The binder covers a surface made mostly of loops on a Rieske (2Fe-2S) protein from Betaproteobacteria, including a histidine-bearing turn and an aromatic stretch near the end of the chain. All structures and binding effects described here are inferred by computation, not observed.

Target sequence: METEKVAAGAQFVDAMASLELASGAQRAVNVNGRSILLCRLGGEVHALANLCPHAHQPLEGGTIEGGAIRCPRHGACFDIASGASLNGVTRTAVRTFAVRERAGRIEVDAPRANVGYFPNFSQDA

Starting binder, 63 residues in three helices: MRRYFAKLVRFVEYAEREQTEEAYALLPLAFRQMRRLMRRYGASPAERRAYRRLRRHVRREMQ

Predicted structure:
């Protein structure tokens, strides 16, 4: 696979119809095994991991205000465009993904979720 | 003990980078396994402090 031909799972994947995500709305979708939260701000769509890095629970259902989303669990607040943490509840940013709109569809570039990594603590020295 | 603790640190970093339900769900298991090793083989006071510090960091992120 050459660099011009993007590896499987590194391409934009269809997520939903553009018209079904209204301005100010949020919608959780599954893309390549990842739960992704789509948010529309000012006509633009943004894609975030649908997991609060503080609560380790879905970010979906958070309050969207002023370009930020606030996790419903403990109030961790993140910039929707960049994922940056905006308050002291956590220092960990939410992962973001590239998103585009084409031919009436929202598409997301999210790599396939990693499967099964867990360290072997039983291995002897 | 240092080698096992390094594995735990790397897994915490992995989970925070990937931000998937699977990775986050495995964090408690990773800490439980490390604690089991510390009990079985013994851990120095410094090793116990490093473990607690890392656990506190993750628990803040889980609270």
């Amino acid at each position: 696979m050459e660099t011009e031909k993007v590896a499987a799972g590194a391409q934009f994947v269809d997520a939903m119809a553009s018209l079904e995500l209204a301005s100010g709305a949020q919608r959780a979708v599954n893309v390549n095994g990842r739960s992704i939260l789509l948010c529309r701000l000012g006509g633009e769509v943004h894609a975030l991991a649908n997991l609060c890095p503080h609560a380790h629970q879905p970010l979906e259902g958070g309050t969207i205000e002023g370009g930020a989303i606030r996790c419903p669990r403990h109030g961790a607040c993140f910039d929707i465009a960049s994922g940056a943490s905006l308050n002291g509840v956590t220092r960990t940013a939410v992962r973001t993904f590239a998103v585009r709109e084409r031919a009436g569809r929202i598409e997301v570039d999210a790599p396939r979720a990693n499967v099964g990594y867990f360290p072997n603590f039983s291995q002897d020295a | 003990m240092r080698r096992y603790f390094a594995k735990l640190v790397r897994f915490v970093e992995y989970a925070e980078r990937e931000q998937t339900e699977e990775a986050y769900a495995l964090l408690p298991l990773a800490f439980r396994q490390m604690r089991r090793l510390m009990r079985r083989y013994g851990a120095s006071p410094a090793e116990r402090r490093a473990y607690r510090r890392l656990r506190r960091h993750v628990r803040r992120e889980m609270q």

Each design adds binder mutations to the incumbent, the best design so far, and is compared with it.

What happens with E21F, E22P and E61F? In the starting binder, E21 rests on target L51, E22 hydrogen-bonds to the backbone of target G116, and E61 bonds to target H54, A55 and T90. The mutations are predicted to be tolerated, with no gain. The pose is too uncertain to explain why, and the incumbent stays.

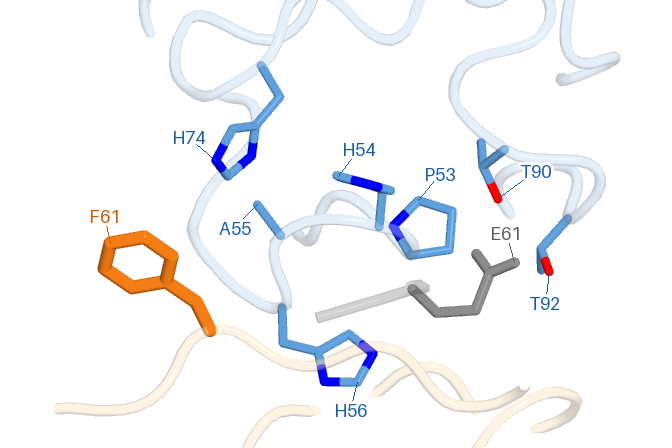
E61F, laid onto the earlier design's pose, near target H54, A55 and T90, with the old side chain gray, the new one orange and target residues blue. Here and below, any dashes link polar atoms that lie close in one sampled model; a bond that most other predictions lack is treated as absent in the text.

How do R3T, E18D and E61W fare? R3 grazes target Q123 and D124, E18 forms a salt bridge with target R34, and E61 links to target H54, A55 and T90. The predicted effect is negative. No reliable pose emerges, though the shorter aspartate may reach the arginine less easily.

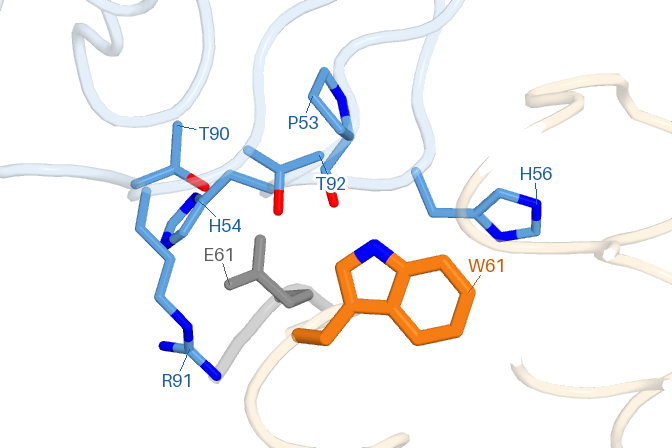
E61W near target H54, H56 and T90.

What about Q19F, E22T and Y24E? Q19, between the first two helices, hydrogen-bonds to the backbone of target A93 and R95. E22 bonds to target G116, and Y24 lies against target L51, P53 and H56. This design is expected to reduce affinity. Its placement is uncertain, but losing glutamine's amide and putting a charge beside leucine and proline are both plausible costs.

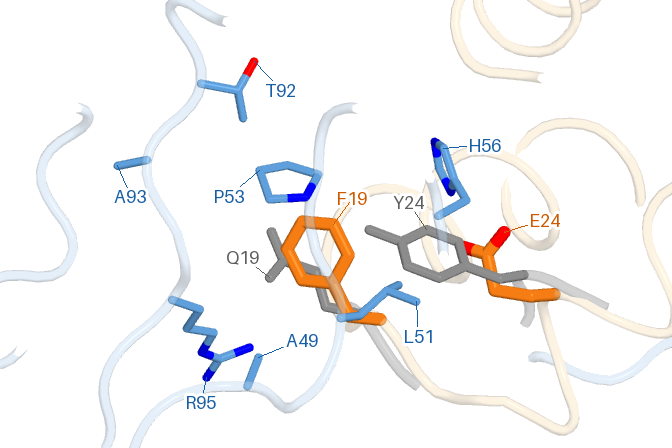
Q19F and Y24E among target L51, P53, H56, A93 and R95.

What do M1S and E22A do? M1 has no stable contact, while E22, early in helix 2, bonds to the backbone of target G116. The predicted effect is strongly positive, and this design becomes the incumbent. S1 just brushes target A125 and A22 brushes target N114, while binder Y4 gains contact with target N120 and binder L8 with target P119. A small, helix-friendly alanine may let the binder settle differently, though the two mutations cannot be separated.

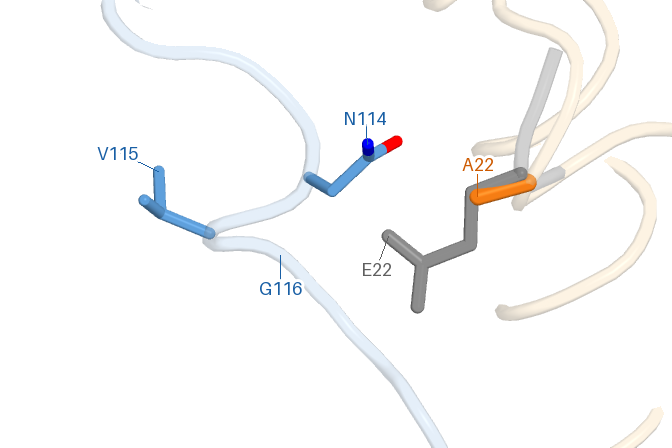
E22A beside target N114, V115 and G116.

How does the incumbent respond to E18D, L26W and E61R? E18 now pairs with target R34 and R95, L26 meets target F118 and F121, and E61 bonds to target H54, A55, T90 and T92. The combination is predicted to be severely damaging. With no trustworthy pose, the shortened acid, the bulky ring and the reversed charge all remain suspects.

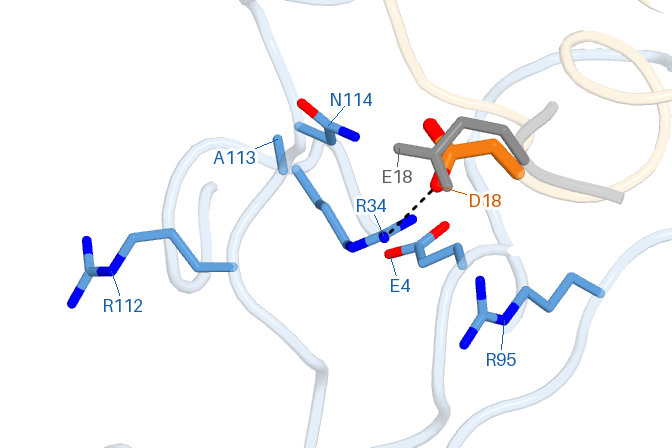
E18D near target R34, R95 and N114.

And R17L with A22P? The backbone of R17 bonds to target R95, and A22 lightly touches target N114. A large loss of affinity is expected. L17 only skims target R95, P22 has no lasting contact, and binder E18 and T20 lose their hydrogen bonds to target N114. Proline may distort the neighboring turn, although the leucine could also be responsible.

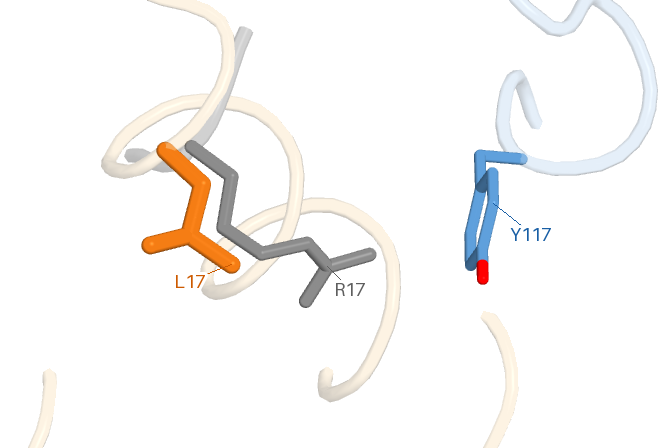
R17L with target Y117.

Where do Y4R, R55L and V58Y lead? Y4 bonds to the backbone of target N120 and lies along target Q123 and A125, while R55 and V58, in helix 3, have no regular partner. The design is predicted to be advantageous and takes over as incumbent. R4 leans on target F121, L55 stays off the interface, and Y58 reaches target H56. The new ring contact with histidine may help, but no mutation is tested alone.

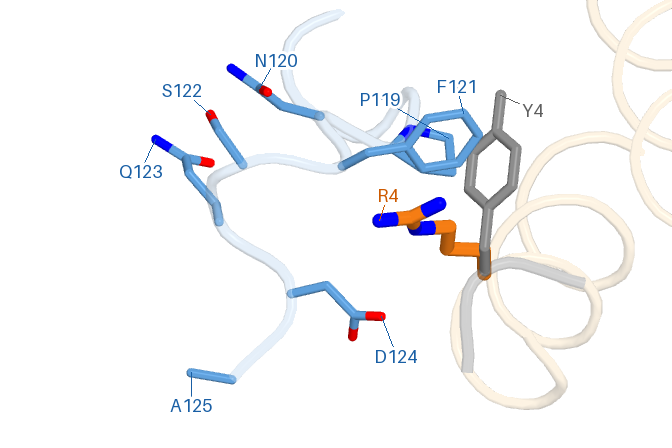
Y4R beside target N120, F121, Q123 and A125.

Do R3A and Q63S matter? R3 makes no sustained contact, and the terminal Q63 bonds through its backbone to target H54. Predicted affinity is essentially unchanged, so the incumbent remains. A3 is likewise free of the target and S63 keeps the bond, probably because it needs no particular side chain.

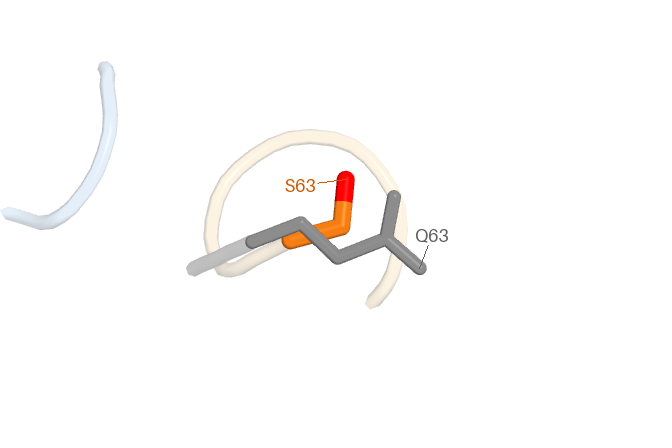
Q63S, with no target residue close enough to be drawn.

What follows from R4F, L27Y and E61K? R4 touches target F121, L27 grazes target H56, and E61 bonds to target A55, T90 and T92. The predicted effect is strongly negative. F4 meets target D124, Y27 meets target H56, and K61 turns to target P53 and H54, giving up the glutamate's bonds. Binder L8 and F11 also lose contact with target P119 and F118 respectively, suggesting that the whole binder shifts.

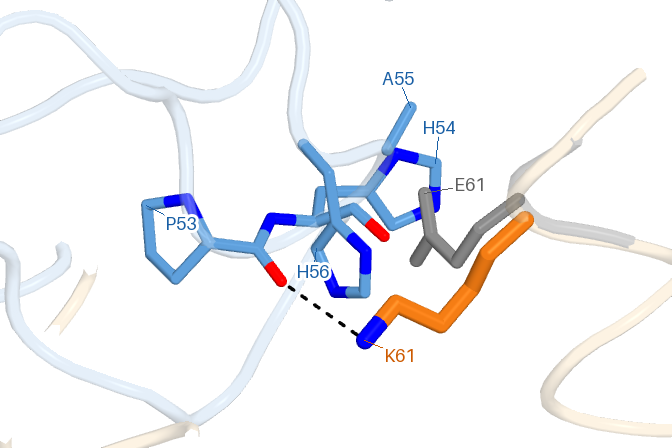
E61K near target P53, H54, A55 and H56, with the old binder laid onto the new pose.

How does R3K with Q19L compare? R3 is clear of the target, whereas Q19 bonds to the backbone of target A93 and R95. The pair is expected to reduce affinity sharply. K3 remains uninvolved, and L19 nestles against target A49, L51, P53 and V94 without those bonds. Position 19 is the likelier cause, as hydrophobic contact seems a poor substitute for satisfying the target's polar backbone.

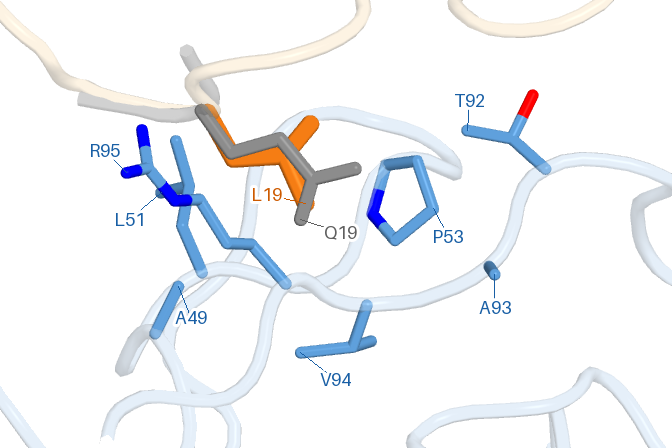
Q19L among target A49, L51, A93, V94 and R95.

What is the effect of K7R and L26A? K7 lies against target P119, and L26 against target V115 and F118. Both together are predicted to be tolerated, without displacing the incumbent. R7 has no persistent contact, while A26 still reaches target F118, which suggests that leucine's bulk is dispensable here.

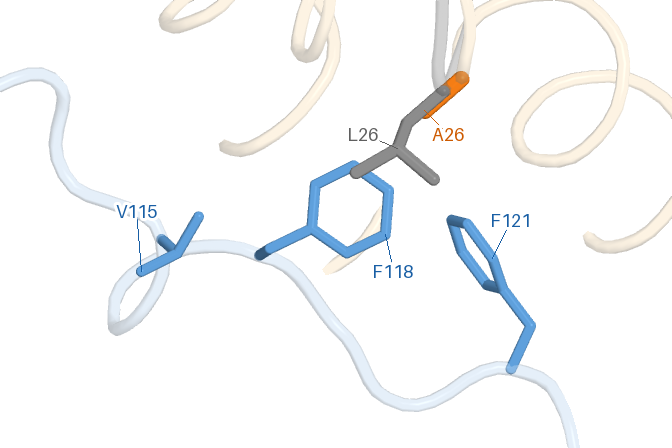
L26A beside target V115, F118 and F121.

What comes of R3Q and E61Q? R3 has no steady partner, and E61 bonds to target A55, T90 and T92. The design is predicted to be damaging. Q3 stays away from the target and Q61, though uncharged, keeps the same bonds, so the contacts do not explain the result.

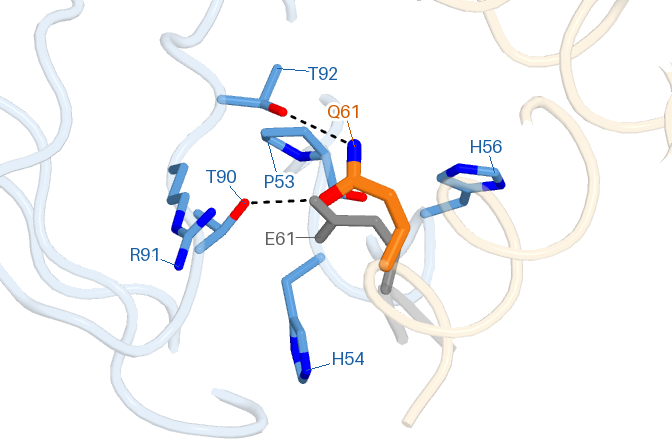
E61Q near target H54, T90 and T92.

How do F11R and L26K perform? F11, in helix 1, sits against target Y117 and F118, and L26 against target V115 and F118. Affinity is expected to fall. R11 contacts target F118 and F121 but leaves Y117, and K26 scarcely reaches target V115. Charged side chains probably suit this largely hydrophobic patch poorly.

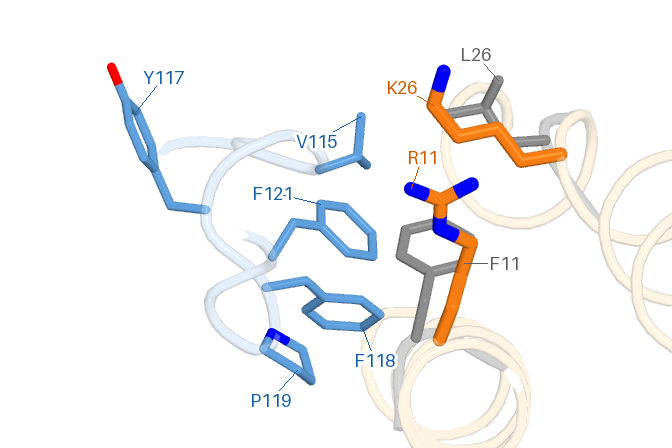
F11R and L26K among target V115, Y117, F118 and F121.

What if Y14F joins L26A and Q63S? Y14 bonds to the backbone of target N114 and touches target Y117, L26 meets target V115 and F118, and Q63 bonds to target H54. The predicted effect is positive, giving a new incumbent. F14 lies against target N114, G116 and F118, A26 meets target F121, and S63 keeps its backbone bond. Target N114 now bonds to binder E18 and T20, perhaps because removing the tyrosine hydroxyl frees it. The other two mutations appeared in neutral designs, which points toward Y14F without isolating it.

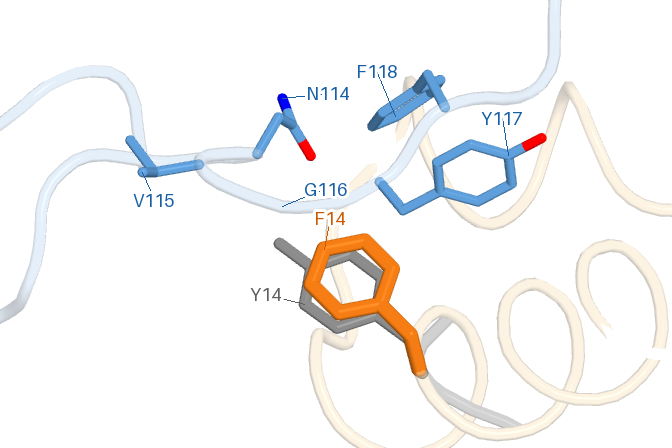
Y14F beside target N114, G116, Y117 and F118.

What happens under L8A, F11S and E61L? L8 touches target P119, F11 spans target Y117, F118, P119 and F121, and E61 bonds to target A55, T90 and T92. The predicted effect is strongly negative. No dependable pose is found, possibly because hydrophobic cover in helix 1 and polar bonds in helix 3 are removed together.

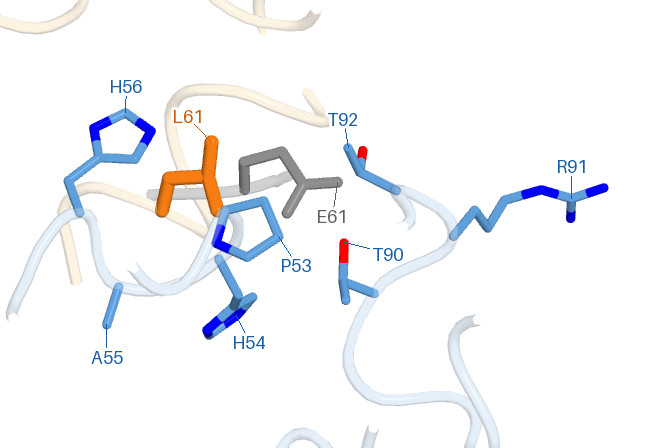
E61L near target A55, T90 and T92.

How about E21L, Y24I and E61D? E21 skims target L51, Y24 rests on target L51 and H56, and E61 bonds to target A55, T90 and T92. These mutations are expected to reduce affinity greatly. L21 contacts target L51, Q57 and P58, and I24 keeps the tyrosine's partners. D61 retains the threonine bonds but loses the backbone bond to target A55, which binder M62 also leaves. The shorter acid may pull the binder's end out of position, though the other changes could contribute.

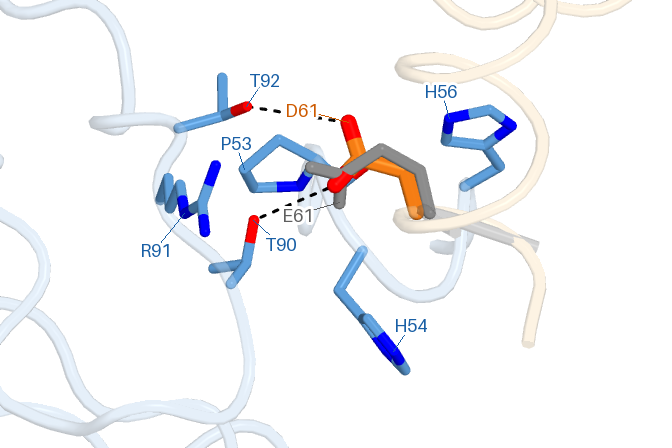
E61D near target P53, H54, T90 and T92.

What do E18I, A23V and R36V bring? E18 forms salt bridges with target R34 and R95 and bonds to target N114. A23 grazes target N114 and F118, and R36 has no stable contact. The design is predicted to be damaging. I18 keeps only its backbone bond to target R34, V23 meets target F118, V36 stays uninvolved, and binder T20 loses target N114. The added hydrophobic contact probably cannot repay the lost polar network.

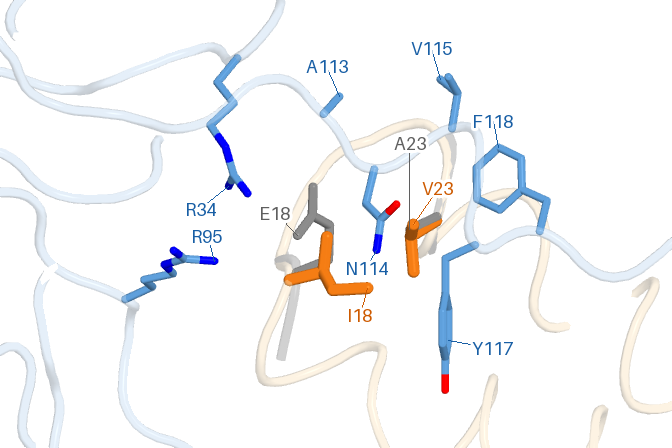
E18I and A23V among target R34, R95, N114 and F118.

The best design overall is the incumbent formed by adding Y14F, L26A and Q63S, which also carries M1S, E22A, Y4R, R55L and V58Y. It is predicted to bind far better than the start, with a confidently modelled interface.

Final sequence: SRRRFAKLVRFVEFAEREQTEAAYAALPLAFRQMRRLMRRYGASPAERRAYRRLLRHYRREMS

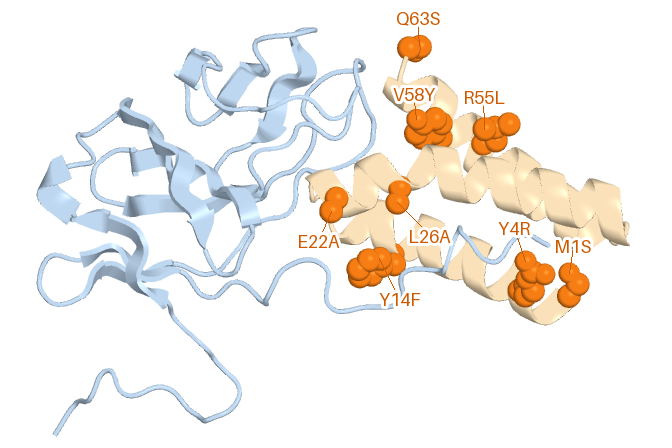
The whole final complex, with the target pale blue, the binder pale orange and side chains that differ from the start as orange spheres.

What does this target want from a binder? Since mutations always come in groups, single-position preferences are inferences. Against the target stretch from N114 to F121, the predictions favor hydrophobic binder residues: leucine at 8 and phenylalanine at 11 and 14, with alanine sufficient at 22 and 26. They favor glutamate at binder 18 for target R34 and R95, glutamine at 19 for the backbone of target A93 and R95, and threonine at 20 for target N114. Around target H56 they favor tyrosines at binder 24 and 58, with glutamate at 61 bonding to target A55, T90 and T92. At binder 63, the contact comes from the backbone, and either glutamine or serine serves.

The predictions argue against putting charges on the aromatic patch, shortening or replacing the glutamates at binder 18 and 61, and trading the hydrogen bonds at 18 or 19 for extra hydrophobic contact.